Q: How can a nanobody grip a patch where greasy helical side chains lie among charges and exposed loop backbone?

A: It has to cover the nonpolar parts while giving the polar groups it buries new partners. The target here is a bacterial HTH cro/C1-type domain-containing protein. All structures and binding outcomes come from computation, with nothing measured.

Q: The target sequence is: MKTTFGEYIRLLRNKNELTLTQLAAKLDLDSANLSKIENGKRDFDEKRLPKLAKIFKLNLTELRNEYVTDQIGKHIYETNCTKQLLQVAEEKAEYRRKLNKTLQA

The starting nanobody is: EVKLVESGGGLVQPGGSLRLSCAASGSVNGLLTTGWYRQTPGKQRDLVADIDLRDTINYGDSVKGRFTISRDNTKNTVYLQMNSLKPEDTAVYYCYGRLNSGKEYWGQGTQVTVSS

The predicted pose of the binder on its target:
């Protein structure tokens, strides 16, 4: 099953029989803002992930993975990123890991 | 953590019916897919049926039209209605759940025996 992060939130909300207004209140958002998030018109704020996990009794690490993979997938789609470019991006990520270890040494 | 408990197995004559239940507890809202596999001795577990958060249902080819999976979210329970049972349906039936991460949870299994 594949979802955007917003669709995932809507599926969780529907499974738990919460209205848009009820979930928005629990997240300290207005319902229009949550509606845009669910429809992919606005990004969910990563800082609210712990609250979302608490509301639905989810593992936070797994929820973060769902969020991050959606963000990466969106970037790949929006930029028409090729396999070759993804390989270069992974090499750059490895360089950053090595650079961080050197700076902390 | 998720715990899955099956019930409803037993002995039934060919052409009979059984209904299996799988009660889930723990961190159940993280489950993307819940369903049933079955295993005969010496073979791998085969998909019987599953249902996801979109209510998309998949059936194994050998059970289509005879088995029906359903879900009650208020009880966190998944059901398998098995009709027109055949001797080849004899197996241990396992409840199964899969998280977004791919982590799988399995029940202990319930024996279904179809014999005259």
């Amino acid at each position: 099953m594949k979802t955007t992060f917003g669709e995932y939130i809507r599926l969780l909300r529907n499974k738990n029989e919460l209205t848009l207004t009820q979930l928005a209140a629990k997240l300290d958002l207005d319902s229009a803002n949550l509606s845009k998030i669910e429809n992919g018109k606005r990004d969910f704020d990563e800082k609210r992930l712990p609250k979302l996990a608490k509301i639905f009794k989810l593992n936070l690490t797994e929820l973060r993975n769902e969020y991050v993979t959606d963000q990466i997938g969106k970037h790949i789609y929006e930029t028409n990123c090729t396999k070759q470019l993804l390989q270069v991006a992974e090499e750059k990520a490895e360089y950053r890991r090595k650079l961080n270890k050197t700076l902390q040494a | 953590e998720v715990k899955l408990v099956e019930s409803g197995g037993g002995l039934v004559q060919p052409g009979g019916s059984l209904r299996l239940s799988c009660a889930a507890s723990g961190s159940v809202n993280g489950l993307l897919t819940t369903g049933w596999y079955r295993q005969t001795p010496g073979k791998q577990r085969d998909l019987v049926a599953d249902i996801d958060l979109r209510d998309t249902i998949n059936y194994g080819d050998s059970v289509k039209g005879r088995f029906t999976i359903s879900r009650d979210n208020t009880k966190n329970t998944v059901y398998l209605q098995m009709n027109s049972l055949k001797p080849e349906d004899t197996a241990v039936y396992y409840c199964y759940g899969r998280l977004n991460s791919g982590k799988e949870y399995w029940g202990q299994g319930t024996q279904v025996t179809v014999s005259s």

Numbering is sequential along each chain, with no antibody scheme. Each variant is compared with the working design, the best so far. Does R to Y at position 54 improve binding?

A: This CDR2 arginine packs on target M1 and L11, hydrogen-bonds to K2's backbone and salt-bridges E7. Predicted binding declines, and no reliable pose emerges. A rigid ring may fit poorly here.

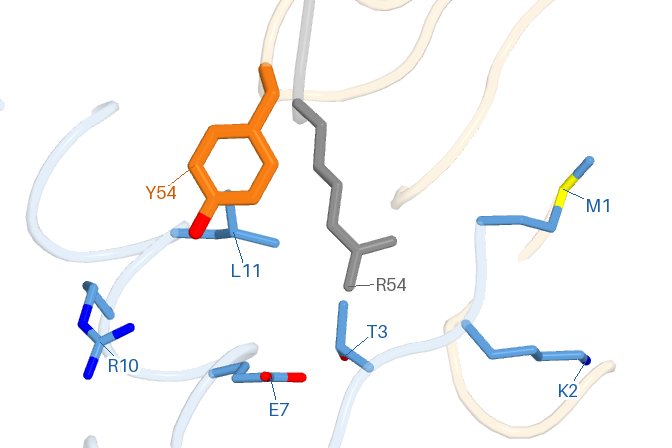
R to Y at 54 near target M1, K2, E7 and L11, with the old side chain gray, the new one orange and target residues blue. Throughout, dashed lines are the polar contacts of just the one model drawn; only those that persist from model to model count as bonds in the text.

Q: If I introduce L to M at position 53, does binding go down?

A: The leucine lies against target M1, L11 and K15. Binding is predicted to go up, so this becomes the working design. Methionine contacts target L11, L12 and K15, and binder K103 gains a salt bridge to target E62. An unbranched, flexible chain probably settles better against the helix.

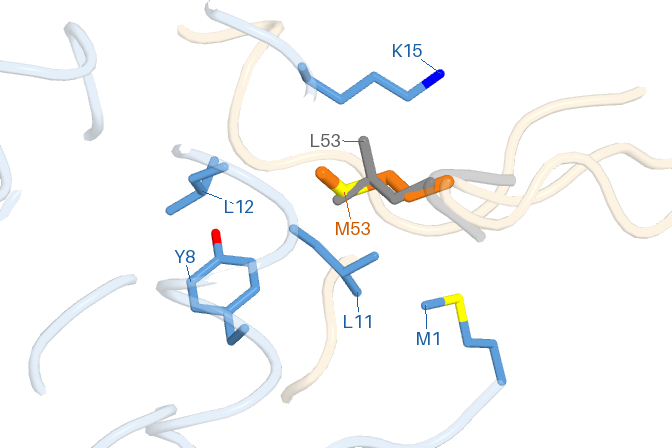
L to M at 53, with target M1, L11, L12 and K15.

Q: Does N to Q at position 100 do anything?

A: This CDR3 asparagine hydrogen-bonds to target T3 and E66. The modelled effect is neutral, and N100 stays. Glutamine keeps both partners and adds T3's backbone, so either amide seems to serve.

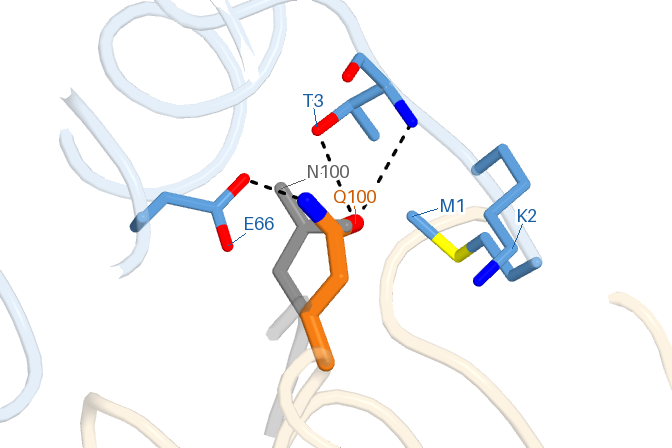
N to Q at 100, with target T3 and E66.

Q: Is binding better with D to G at position 52 and S to N at position 101?

A: D52 rests on target M1, while S101 grazes target E62, N65 and E66. Predicted binding falls sharply, with no convincing pose. Glycine may loosen CDR2, but neither change can be singled out.

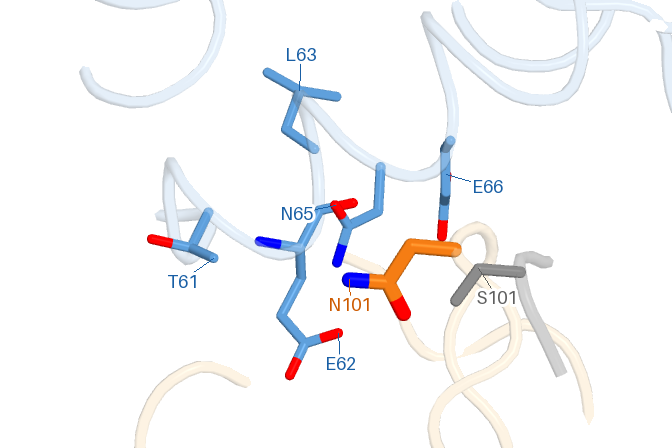
S to N at 101, overlaid on the earlier design's pose, near target E62, N65 and E66.

Q: Would G to S at position 30 lower binding?

A: This CDR1 glycine only brushes target Y8, L58 and E66. Binding holds steady in the prediction, and glycine stays. Serine just skims target L58. Elsewhere, gains such as a bond from binder N29 to target N16 may offset binder N100's lost bond to target T3.

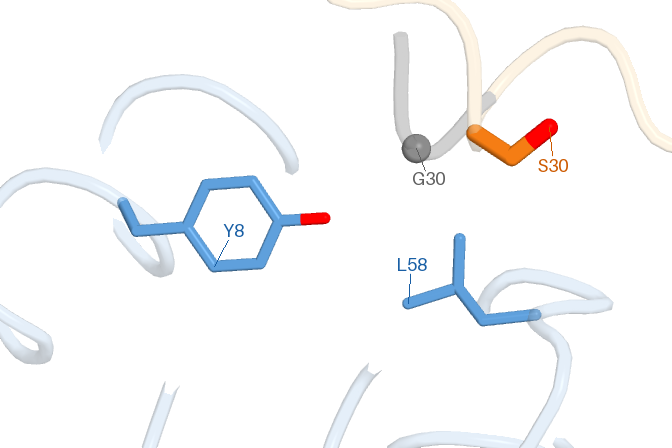
G to S at 30, with target Y8 and L58.

Q: Do T to E at position 34 and S to T at position 101 make a difference?

A: T34 has no lasting target contact, and S101 has only its glancing ones. Together the changes strengthen predicted binding, and both are kept. E34 still has no steady partner, while T101 packs on target N65. Its extra methyl may help, though the credit cannot be divided.

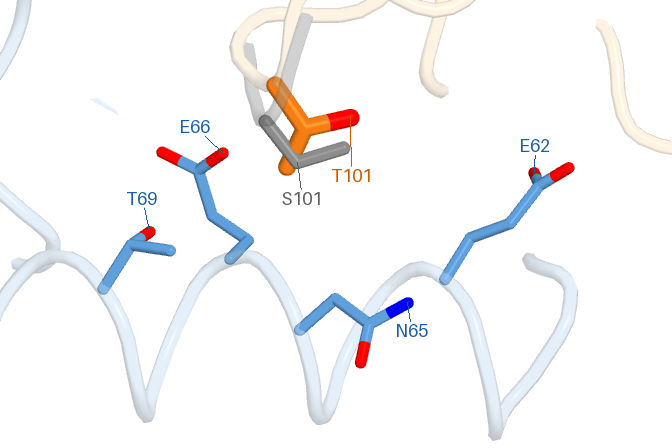
S to T at 101, with target E62, N65, E66 and T69.

Q: Does N to Y at position 29 improve on the working design?

A: The asparagine hydrogen-bonds to the backbone of target F56. Computed binding declines. Tyrosine leans on target K57 instead, and binder Y105 loses a hydrogen bond to target E62. The ring probably cannot replace a compact amide's backbone bond.

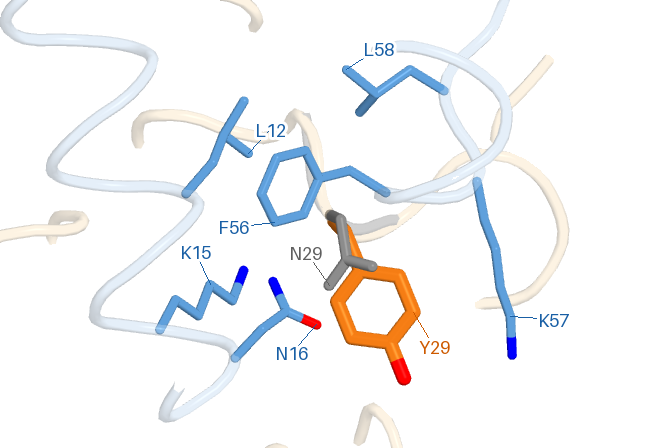
N to Y at 29, with target N16, F56 and K57.

Q: If I go back, with M to L at position 53, does binding drop?

A: In the current model, methionine sits on target Y8 and L11. Binding is predicted to drop, so M53 stays. Leucine touches target L11 and K15. Both directions of the swap favor methionine, plausibly for its reach and flexibility.

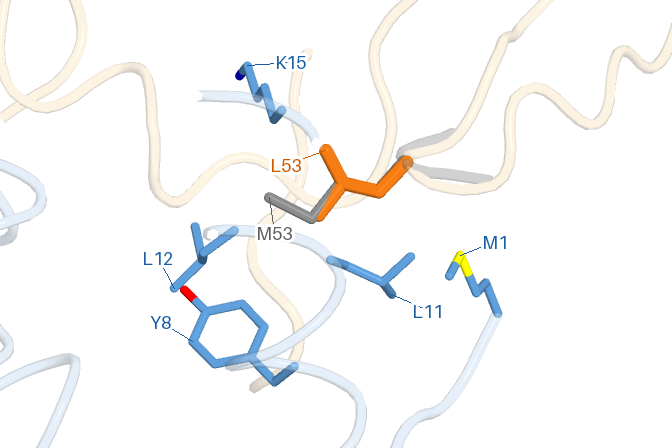
M to L at 53, with target Y8, L11 and K15.

Q: Do L to N at position 32 and N to S at position 100 have any effect?

A: L32 packs on target M1, and N100 bonds to target T3 and E66. The pair is computed to be neutral and is not kept. N32 adds a hydrogen bond to target M1's backbone, while S100 holds only target E66. Gains and losses may cancel.

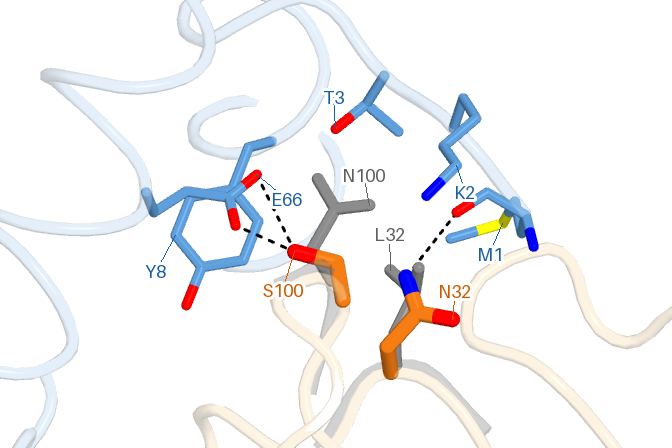
L to N at 32 and N to S at 100, with target M1, T3 and E66.

Q: Has binding improved with N to T at position 29 and M to W at position 53?

A: N29 bonds to target F56's backbone, and M53 covers target Y8 and L11. Predicted binding is far weaker, without a dependable pose. Threonine may be too short, tryptophan too bulky, or both.

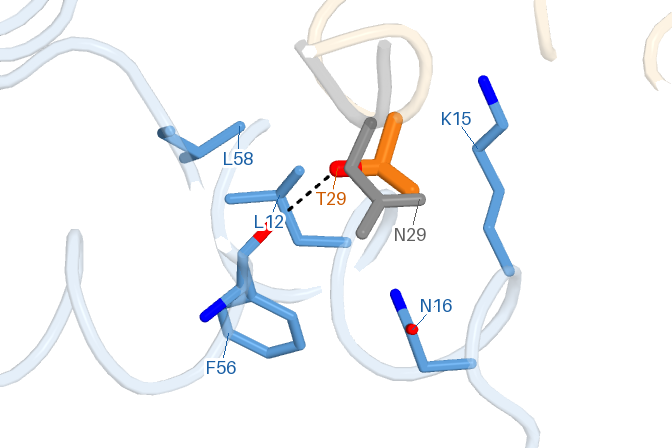
N to T at 29, with target K15, N16 and F56.

Q: Does binding go down with N to L at position 29 and E to T at position 34?

A: N29 has that same backbone bond, and E34 no steady target contact. Modelled binding drops steeply, and the pose is uncertain. Leucine is near asparagine in size but its side chain cannot hydrogen-bond, a likely cost, although reverting position 34 may contribute.

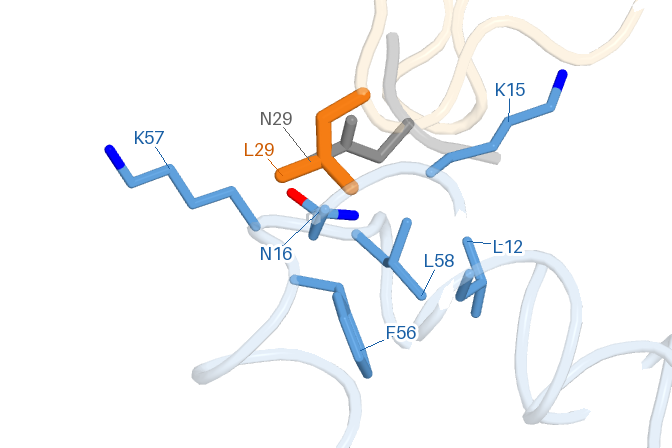
N to L at 29, with target K15, N16 and F56.

Q: Do V to S at position 28 and R to D at position 54 do anything?

A: V28 hardly reaches target K15, while R54 packs on target M1 and salt-bridges E7. The pair strengthens predicted binding and joins the working design. S28 remains marginal, and D54 keeps target M1 without the salt bridge. Binder N29 gains hydrogen bonds to target K15 and N16, so the benefit may be indirect, from either change.

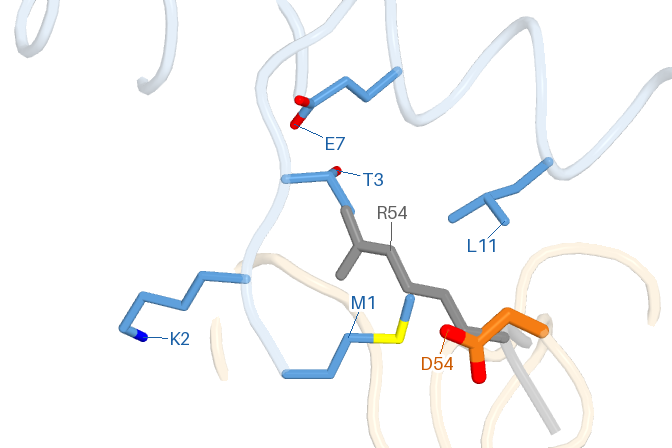
R to D at 54, with target M1, E7 and L11.

Q: Is binding improved by S to G at position 27 and N to R at position 100?

A: S27 packs on target L58 and N59 and hydrogen-bonds to E62. N100 links target T3 and E66. Predicted binding declines. Arginine forms salt bridges to target E66 and D70, but G27 merely grazes target K57 and L58. Losing the serine may outweigh the new charge pairs, or arginine may carry its own cost.

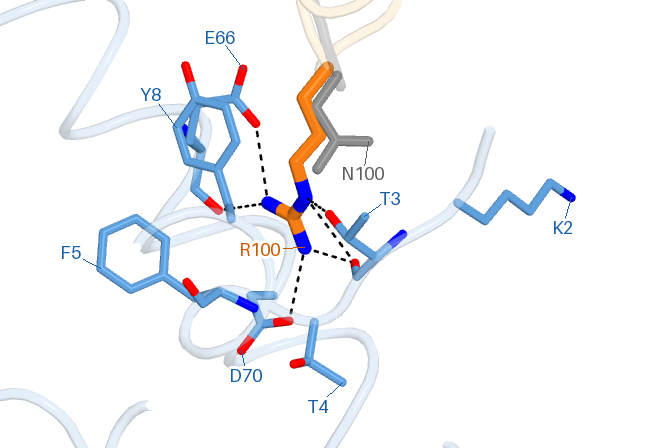
N to R at 100, with target T3, Y8, E66 and D70.

Q: If I introduce D to T at position 54 and L to I at position 99, does binding fall?

A: D54 lies on target M1, and L99 on target E62. It falls in the prediction. I99 keeps its contact, but T54 scarcely meets target M1 and L11. Binder M53 loses target L12 and K15, and binder N29 loses a bond to K15. Either newly beta-branched residue might shift the loops.

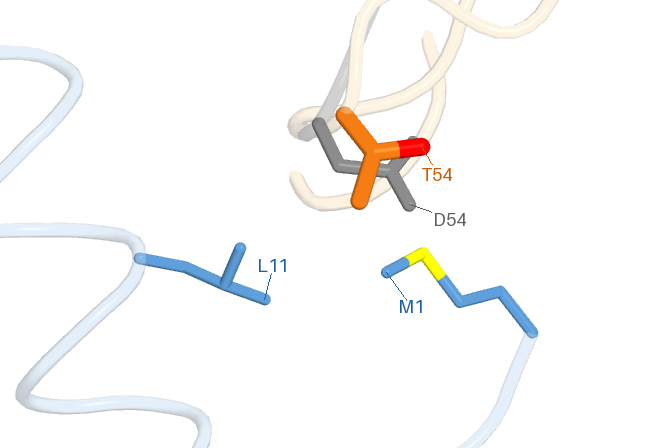
D to T at 54, with target M1 and L11.

Q: Do G to S at position 30 and L to V at position 32 affect binding?

A: G30's backbone now hydrogen-bonds to target Y8, and L32 packs on target M1. The pair weakens computed binding. S30 keeps the bond and V32 touches target M1 and Y8, but binder N29 loses its bonds to target K15 and N16, which probably matters more.

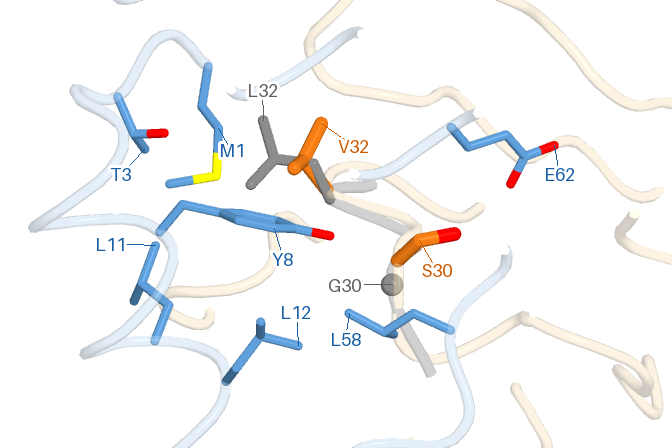
G to S at 30 and L to V at 32, with target M1 and Y8.

Q: Does L to V at position 32 alone improve binding?

A: Leucine's partner is again target M1. Predicted binding is on a par, and L32 stays. Valine adds target Y8, and binder N29 keeps its bonds. This implicates S30 in the previous decline, through the pairing or the updated design, since it was neutral earlier.

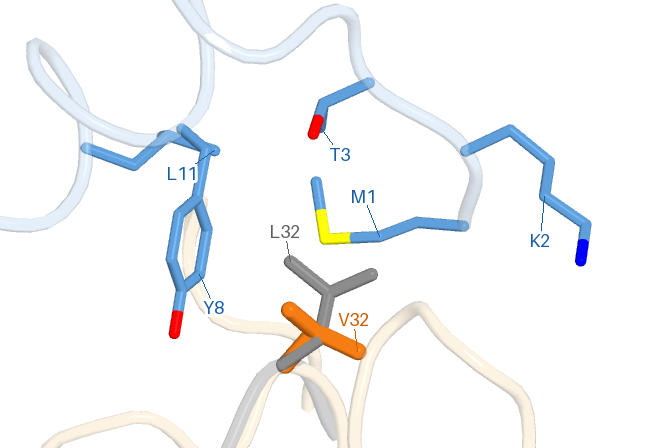
L to V at 32, with target M1 and Y8.

Q: Would N to F at position 29 with T to D at position 101 reduce binding?

A: N29 bonds to target K15, N16 and F56's backbone, while T101 packs on target N65 and E66. Predicted binding drops sharply. F29 packs on target L12, K15, N16, F56 and L58 but forfeits the side-chain hydrogen bonds. D101 makes a backbone bond to target E66, yet brings negative charge beside it. Either could be costly.

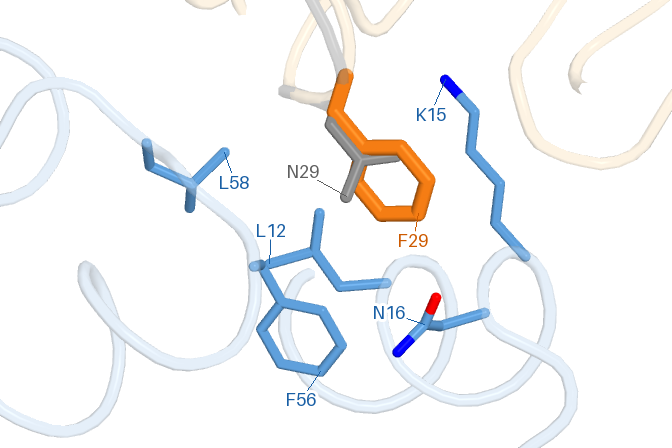
N to F at 29, with target L12, K15, N16, F56 and L58.

Q: Which design comes out best?

A: The one carrying S28, E34, M53, D54 and T101: EVKLVESGGGLVQPGGSLRLSCAASGSSNGLLTEGWYRQTPGKQRDLVADIDMDDTINYGDSVKGRFTISRDNTKNTVYLQMNSLKPEDTAVYYCYGRLNTGKEYWGQGTQVTVSS

It is predicted to bind far better than the start, with moderate confidence in the modelled interface.

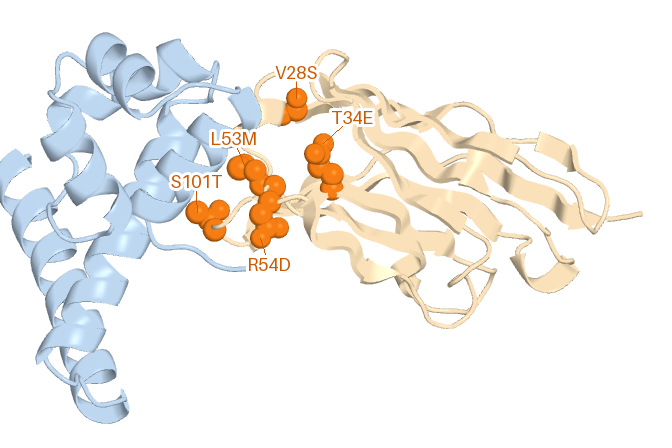
The final complex, target pale blue and binder pale orange, with side chains that differ from the start as orange spheres.

Q: What does this target want from a binder?

A: The predictions favor asparagine at binder position 29, bonding to target K15, N16 and F56's backbone, and flexible methionine at 53, covering target L11, L12 and K15. Around target M1 they favor aspartates at 52 and 54, on evidence from paired changes, and accept leucine or valine at 32.

On the acidic side, they favor an amide at binder position 100 linking target T3 and E66, with threonine at 101 against target N65 and E66. Binder S27, K103 and Y105 give target E62 polar partners.

They discourage replacing binder N29, placing tyrosine at 54 and, less certainly, adding bulk at 30 or 53 or an acid at 101. Extra packing or salt bridges seem a poor trade for CDR1's hydrogen bonds.